# A helical minibinder for a winged helix-turn-helix domain

The target was a winged helix-turn-helix domain-containing protein from the Terrabacteria group, and the sequence used may represent a single domain of it.

Target sequence: MLARIRVLTRRKGEVIIEKIEFGDLVLSLSTCELECNGKSIHLAYKEFEIMKLLMYHPKILTSKEELINSVWGNDREAIDNNVEAYISFLRKKLLFLKSKVTIKVIRKVGYHLEYSDA

Starting binder: GTEGVRRAIPEIRSALRNAPDSMVYPIFQAIIRAQKAARDPDDIAQLKELLLAIFDLHNRVSDRRAANQ

In silico complex, binder last:
Amino acid sequence: MLARIRVLTRRKGEVIIEKIEFGDLVLSLSTCELECNGKSIHLAYKEFEIMKLLMYHPKILTSKEELINSVWGNDREAIDNNVEAYISFLRKKLLFLKSKVTIKVIRKVGYHLEYSDA
Amino acid sequence: GTEGVRRAIPEIRSALRNAPDSMVYPIFQAIIRAQKAARDPDDIAQLKELLLAIFDLHNRVSDRRAANQ
Repeated sequence: MLARIRVLTRRKGEVIIEKIEFGDLVLSLSTCELECNGKSIHLAYKEFEIMKLLMYHPKILTSKEELINSVWGNDREAIDNNVEAYISFLRKKLLFLKSKVTIKVIRKVGYHLEYSDA
Repeated sequence: GTEGVRRAIPEIRSALRNAPDSMVYPIFQAIIRAQKAARDPDDIAQLKELLLAIFDLHNRVSDRRAANQ
């Protein structure tokens, strides 16, 4: 299943991406909220940035190093387990929403999203 | 079990009131462990409340750190 990107507002000369959709999830870029089946939850800023990246190309593996570079940039914290902590929070928020999307990890390679449509 | 979860709940609640930023993830892990063991509906409901509380704390800590970077 491919991600769907919605542009709800367009200003002269600019394209503004307002939502990203994958599976049963909708991520609002204006509010940092993740919605599933009419239920929503606010994402912490780093959770939002991670989820935005993963939902943008859900079937492409994103390495831990790529996540750090994209979300933390050159202001990286020294603790490598920050990614794992944010992933753990995201996984629990997905379960809270009862989403069928899961964050899969392939050890030493990276993360991607999987949607189990039953 | 059940006694372990019932003892953990007030400890988690107290930790949330006084948590330094570094304790957010350990408290989250404690909530997760308690949820796995909980069987009593009242304990399950309280742990859901605590889960929402740690989500909120994590959001605030993360947003504060992002603003400072």

The site was largely helical. One stretch of the target supplied A85, Y86, S88, F89, K92, K93 and F96, mixing aromatic rings with lysines, while another ran from K39 to E47 through strand, loop and helix. The 69-residue binder faced this surface with its second and third helices.

All structures and changes in binding described here came from computation, not measurement. Each design made one swap in the best design so far and was compared with it.

## S62T

S62T on the binder sent predicted binding far below that of the starting design. The serine, in helix 3, had rested against target A44. Threonine kept the hydroxyl and added a methyl group, yet the complex could no longer be modelled with confidence, perhaps because there was little room for a branched side chain. Serine stayed.

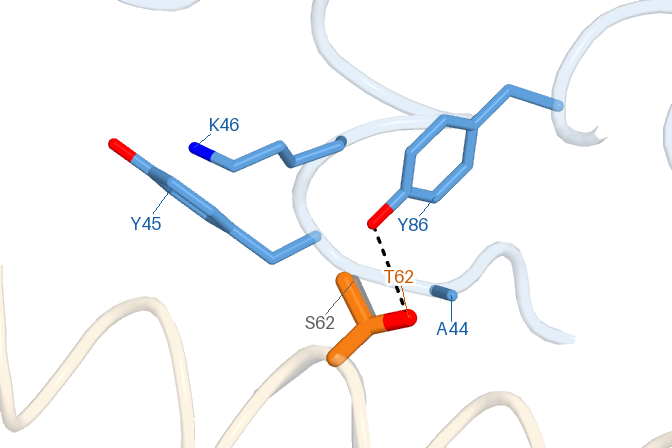
S62T, with the old side chain in gray, the new one in orange, and target residues A44, Y45, K46 and Y86 in blue. These views use one predicted model apiece and draw its polar contacts as dashes; a bond that most other predictions lack is treated as absent in the text.

## Q69I

Q69I had essentially no effect on predicted binding. The binder's terminal glutamine had only grazed target K46, D75 and E77, and isoleucine found no lasting partner, so little appeared to depend on this loop position. Binder H58 also stopped packing against target E47, at no evident cost. The swap was not kept.

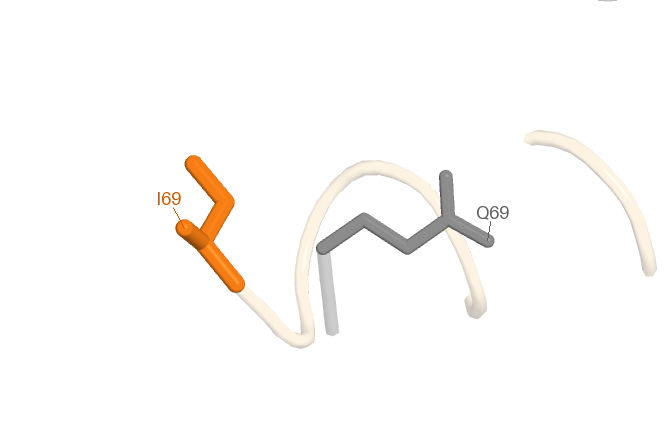
Q69I, with the old binder laid onto the new pose and no target residue near enough to draw.

## Y25F

The Y25F swap seemed to do little to modelled binding. In helix 2, the tyrosine had touched target A85 and hydrogen-bonded to S88. Phenylalanine, lacking the hydroxyl, lost that bond but lay against target A85, Y86 and F89. Elsewhere, packing lapsed between binder F55 and target F96, and between binder H58 and target E47. Gains and losses may have cancelled, and tyrosine was retained.

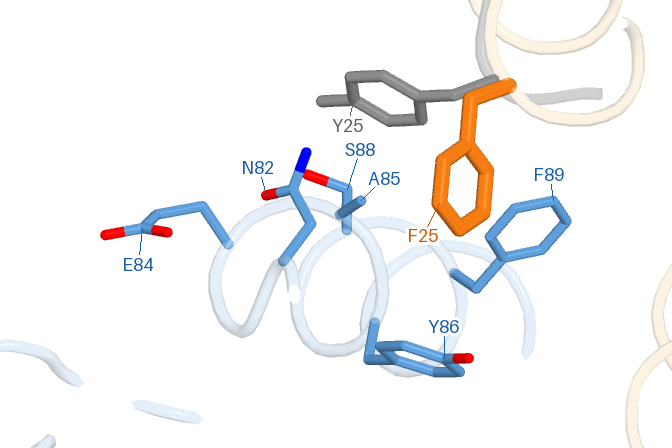
Y25F beside target N82, E84, A85, Y86, S88 and F89.

## Q69R

Under Q69R, predicted affinity for the target held about steady. Arginine could in principle pair with the acidic residues that glutamine had skimmed, but it merely brushed target D75. Binder F55 and H58 again lost their packing against target F96 and E47, respectively. The starting design remained the best so far.

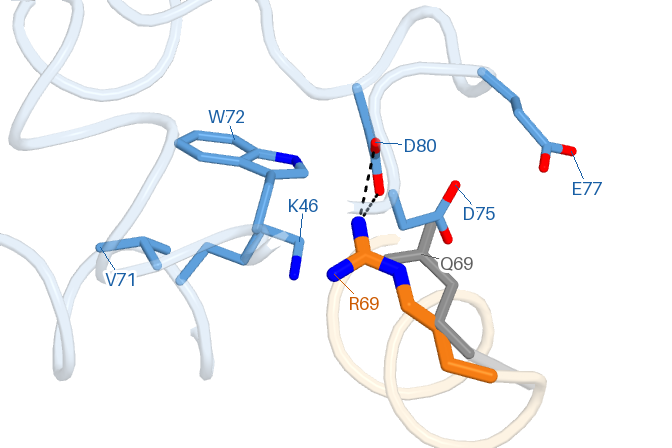
Q69R with nearby target residues, including K46, W72, D75 and E77.

## F28I

With F28I on the binder, computed binding fell steeply. The phenylalanine in helix 2 had nestled against target S88, F89 and K92, whereas the variant had no reliable placement. Isoleucine is also hydrophobic, but it probably could not replace the reach and flat face of the ring. The swap was dropped.

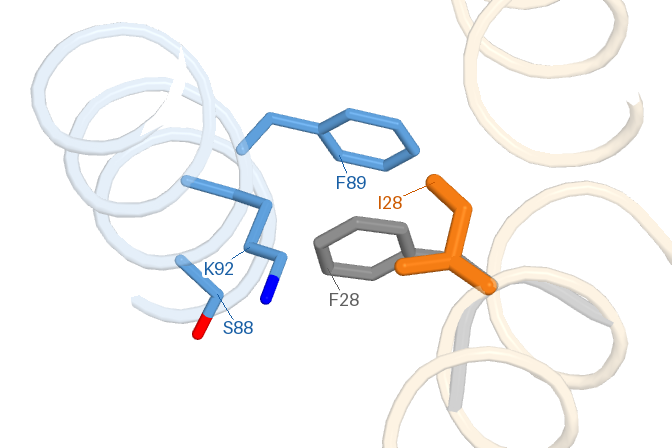
F28I laid onto the earlier design's pose, with target S88, F89 and K92.

## D63V

D63V weakened predicted binding. The aspartate in helix 3 had formed a hydrogen bond to the backbone of target Y45. A valine side chain cannot make such a bond, which may explain why the binder's position became uncertain. Aspartate was kept.

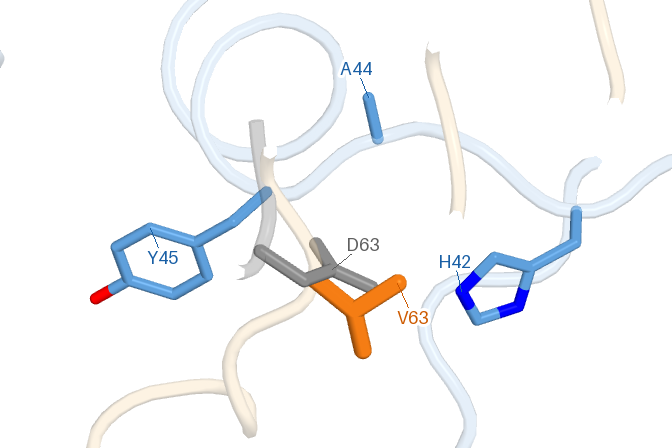
D63V near target H42, A44 and Y45.

## H58Y

The H58Y swap seemed to hurt badly in the prediction. From helix 3, histidine had contacted target A44, E47, Y86 and F89 and hydrogen-bonded to E47. Tyrosine gave no trustworthy complex. Although aromatic and able to donate a hydrogen bond, it carries its donor at the far tip of the ring, possibly out of register with that glutamate. It was not adopted.

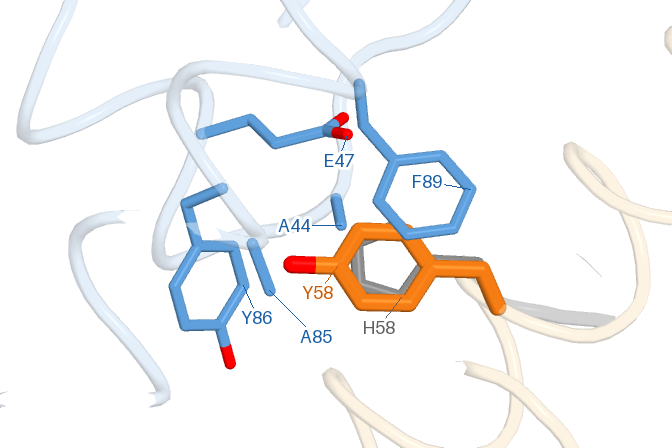
H58Y among target A44, E47, A85, Y86 and F89.

## H58L

Under H58L, expected affinity dropped sharply, and the binding arrangement was left in doubt. Leucine offered a hydrophobic surface for target Y86 and F89, but had neither a ring nor a donor for target E47. Either absence could have mattered, and histidine stayed.

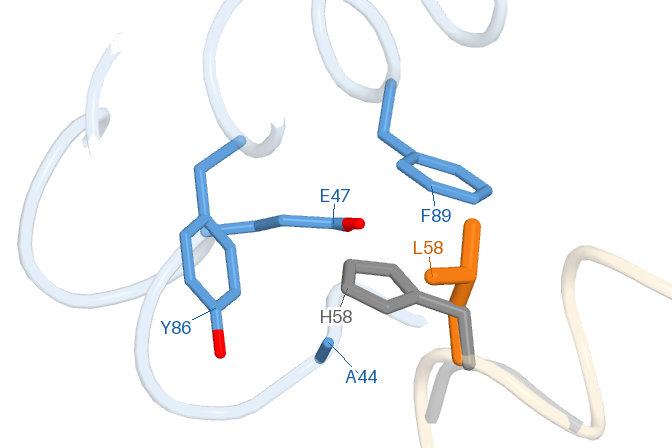
H58L superimposed on the earlier design's pose, with target A44, E47, Y86 and F89.

## F28N

F28N on the binder left predicted binding far below that of the best design so far. No dependable complex emerged. Small, polar asparagine was presumably unable to cover the surface that phenylalanine had occupied across target S88, F89 and K92. The swap was discarded.

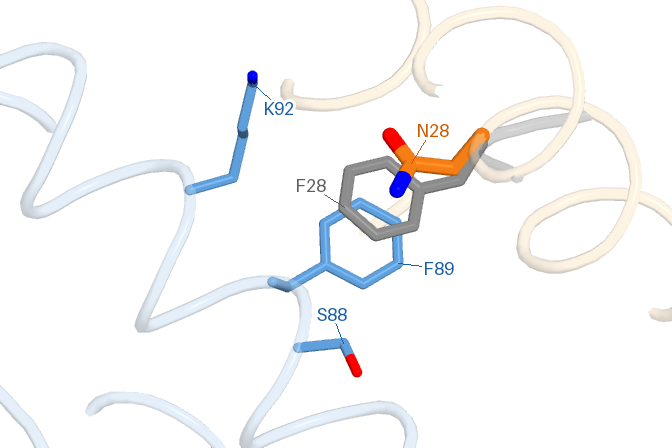
F28N laid onto the earlier design's pose, beside target S88, F89 and K92.

## H58M

H58M greatly weakened modelled binding, and the binder could not be placed with any certainty. Flexible methionine often fits well against aromatic rings such as target Y86 and F89, but it could not reproduce histidine's hydrogen bond to target E47, a plausible reason for the loss. The starting design still stood.

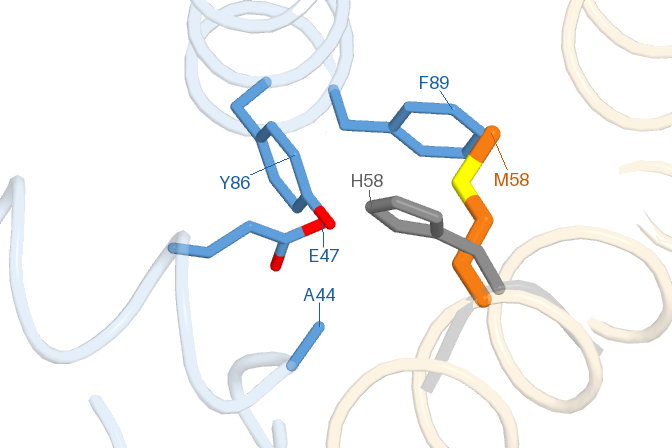
H58M overlaid on the earlier design's pose, with target A44, E47, Y86 and F89.

## I32N

The I32N swap seemed to help predicted binding a great deal. Isoleucine in helix 2 had simply leaned on target K92. Asparagine preserved that contact and added a hydrogen bond to the same residue. Lysine has a hydrocarbon stem and a charged tip, and the amide probably suited the tip as isoleucine could not. This became the best design so far, and N32 was carried forward.

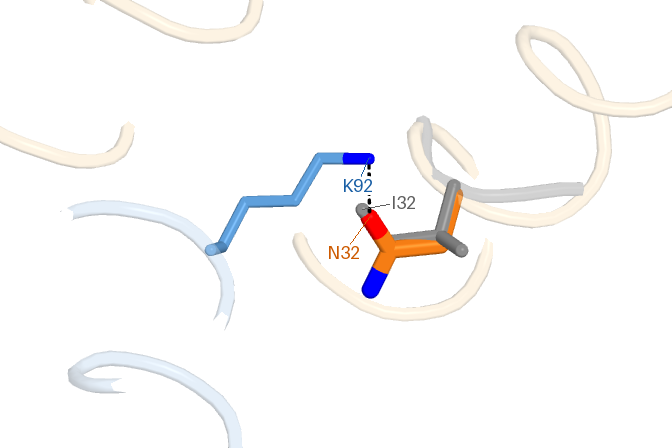
I32N next to target K92.

## F28L

Under F28L, computed affinity fell far below that of the I32N design. Leucine still met target S88, F89 and K92, just as phenylalanine had, so the contact partners alone did not explain the loss. Together with the isoleucine and asparagine results, it suggested a need for the broad aromatic ring, which was retained.

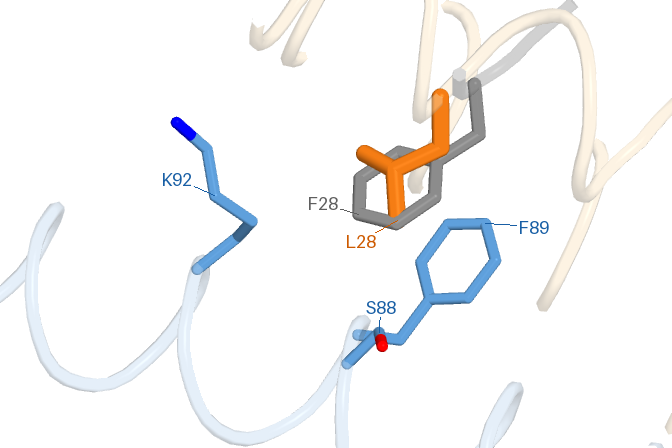
F28L against target S88, F89 and K92.

## N32L

N32L on the binder brought predicted binding down steeply. Leucine, similar to asparagine in shape, stayed in contact with target K92 but lost the hydrogen bond. Both hydrophobic residues at this position had now fared much worse than the amide, supporting the inference that the polar interaction mattered. N32 remained.

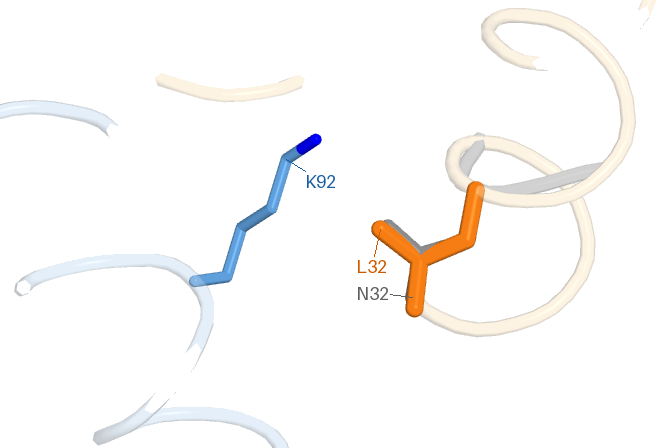
N32L beside target K92.

## Q35S

Q35S weakened expected binding. The glutamine, about a turn along helix 2 from binder N32, had also hydrogen-bonded to target K92. Serine scarcely reached the lysine, suggesting that a polar group here needed a long enough side chain to deliver it. Glutamine was kept.

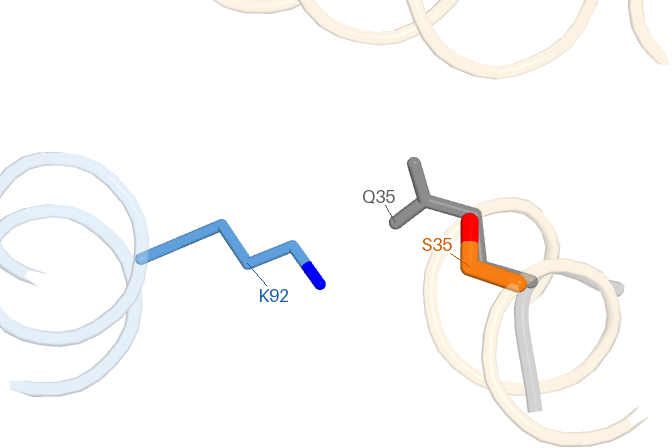
Q35S with target K92.

## H58W

The H58W swap seemed to help greatly in the model. Like histidine in the best design so far, tryptophan hydrogen-bonded to target E47 and packed against Y86 and F89. Elsewhere, binder Y25 replaced binder V24 as a partner of target F89, and binder A66 lost contact with target Y45.

The unchanged partners at position 58 did not themselves explain the gain. Tryptophan shares with histidine a ring NH, which tyrosine, leucine and methionine lack, and it may have preserved the bond while offering more surface to the target's rings. Those other swaps, however, were made before N32 was present. W58 joined N32 in the new best design so far.

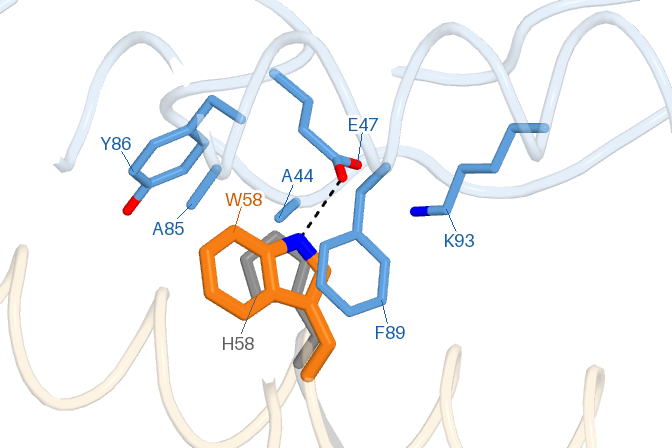
H58W among target A44, E47, A85, Y86, F89 and K93.

## L52F

Under L52F, predicted affinity went down sharply. Both leucine and phenylalanine reached target F96 from helix 3, but the swap cost binder F55 its contact with that residue. The bulkier ring may have disturbed the local fit, although the same contact had lapsed harmlessly in earlier designs and was not a full explanation. Leucine stayed.

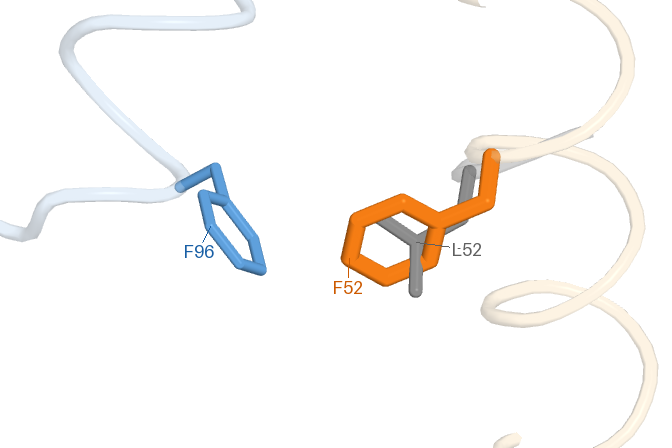
L52F against target F96.

## A45P

With A45P on the binder, modelled binding fell far below that of the best design so far, and no convincing complex formed. The alanine had made no persistent target contact, so the effect was probably indirect. Proline lacks a backbone NH and may have distorted helix 3, which carried much of the interface. The swap was rejected.

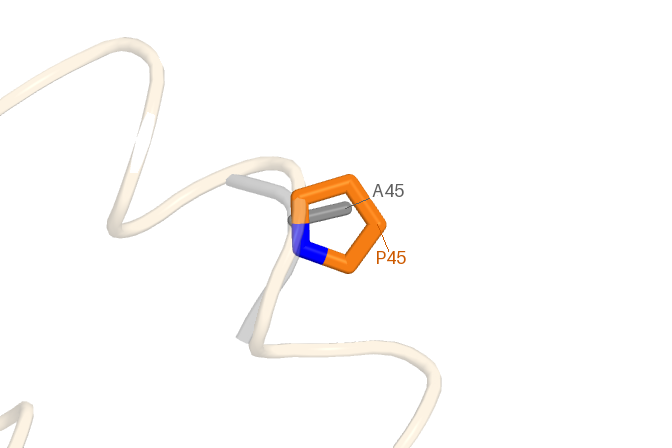
A45P laid onto the earlier design's pose, with no target residue close enough to show.

## F55Q

F55Q severely weakened predicted binding. From helix 3, phenylalanine had bridged both stretches of the site, touching target I41 as well as F89, K92, K93 and F96. Glutamine left the binder without a well-defined placement, probably because a polar amide was a poor match for these hydrophobic side chains and lysine stems. Phenylalanine was retained.

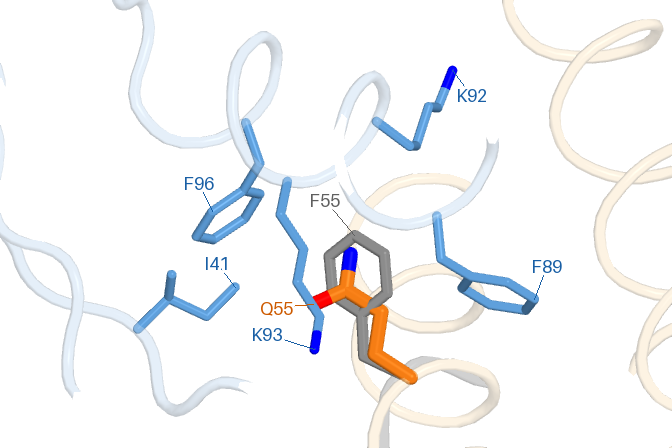
F55Q overlaid on the earlier design's pose, with target I41, F89, K92, K93 and F96.

## The final design

The best design overall carried I32N+H58W. It was predicted to bind far better than the starting design, and its interface was modelled with confidence.

Final binder: GTEGVRRAIPEIRSALRNAPDSMVYPIFQAINRAQKAARDPDDIAQLKELLLAIFDLWNRVSDRRAANQ

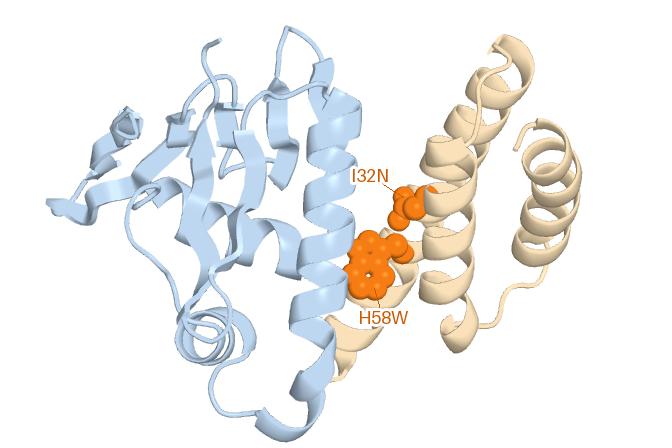
The whole final complex, with the target in pale blue, the binder in pale orange and the side chains changed by I32N+H58W as orange spheres.

## What this target wants from a binder

The predictions favored an aromatic core with well-placed hydrogen bonds around it. Binder F28 and F55 lay against target F89 and K92, and neither tolerated the replacements tried. Position 58 did best with tryptophan, whose large ring system met target Y86 and F89 while bonding to E47. Target K92 was best served by amides, asparagine at binder position 32 and the longer glutamine at 35. Along helix 3, the models preferred leucine at 52 beside target F96, a small serine at 62, and aspartate at 63 for the backbone of target Y45.

The predictions argued against trading the core rings for aliphatic or polar side chains, putting purely hydrophobic residues at 32, 58 or 63, shortening 35, adding bulk at 52 or 62, and placing proline at 45 in helix 3. Swaps at the binder's terminal residue, and removal of its Y25 hydroxyl, made little predicted difference.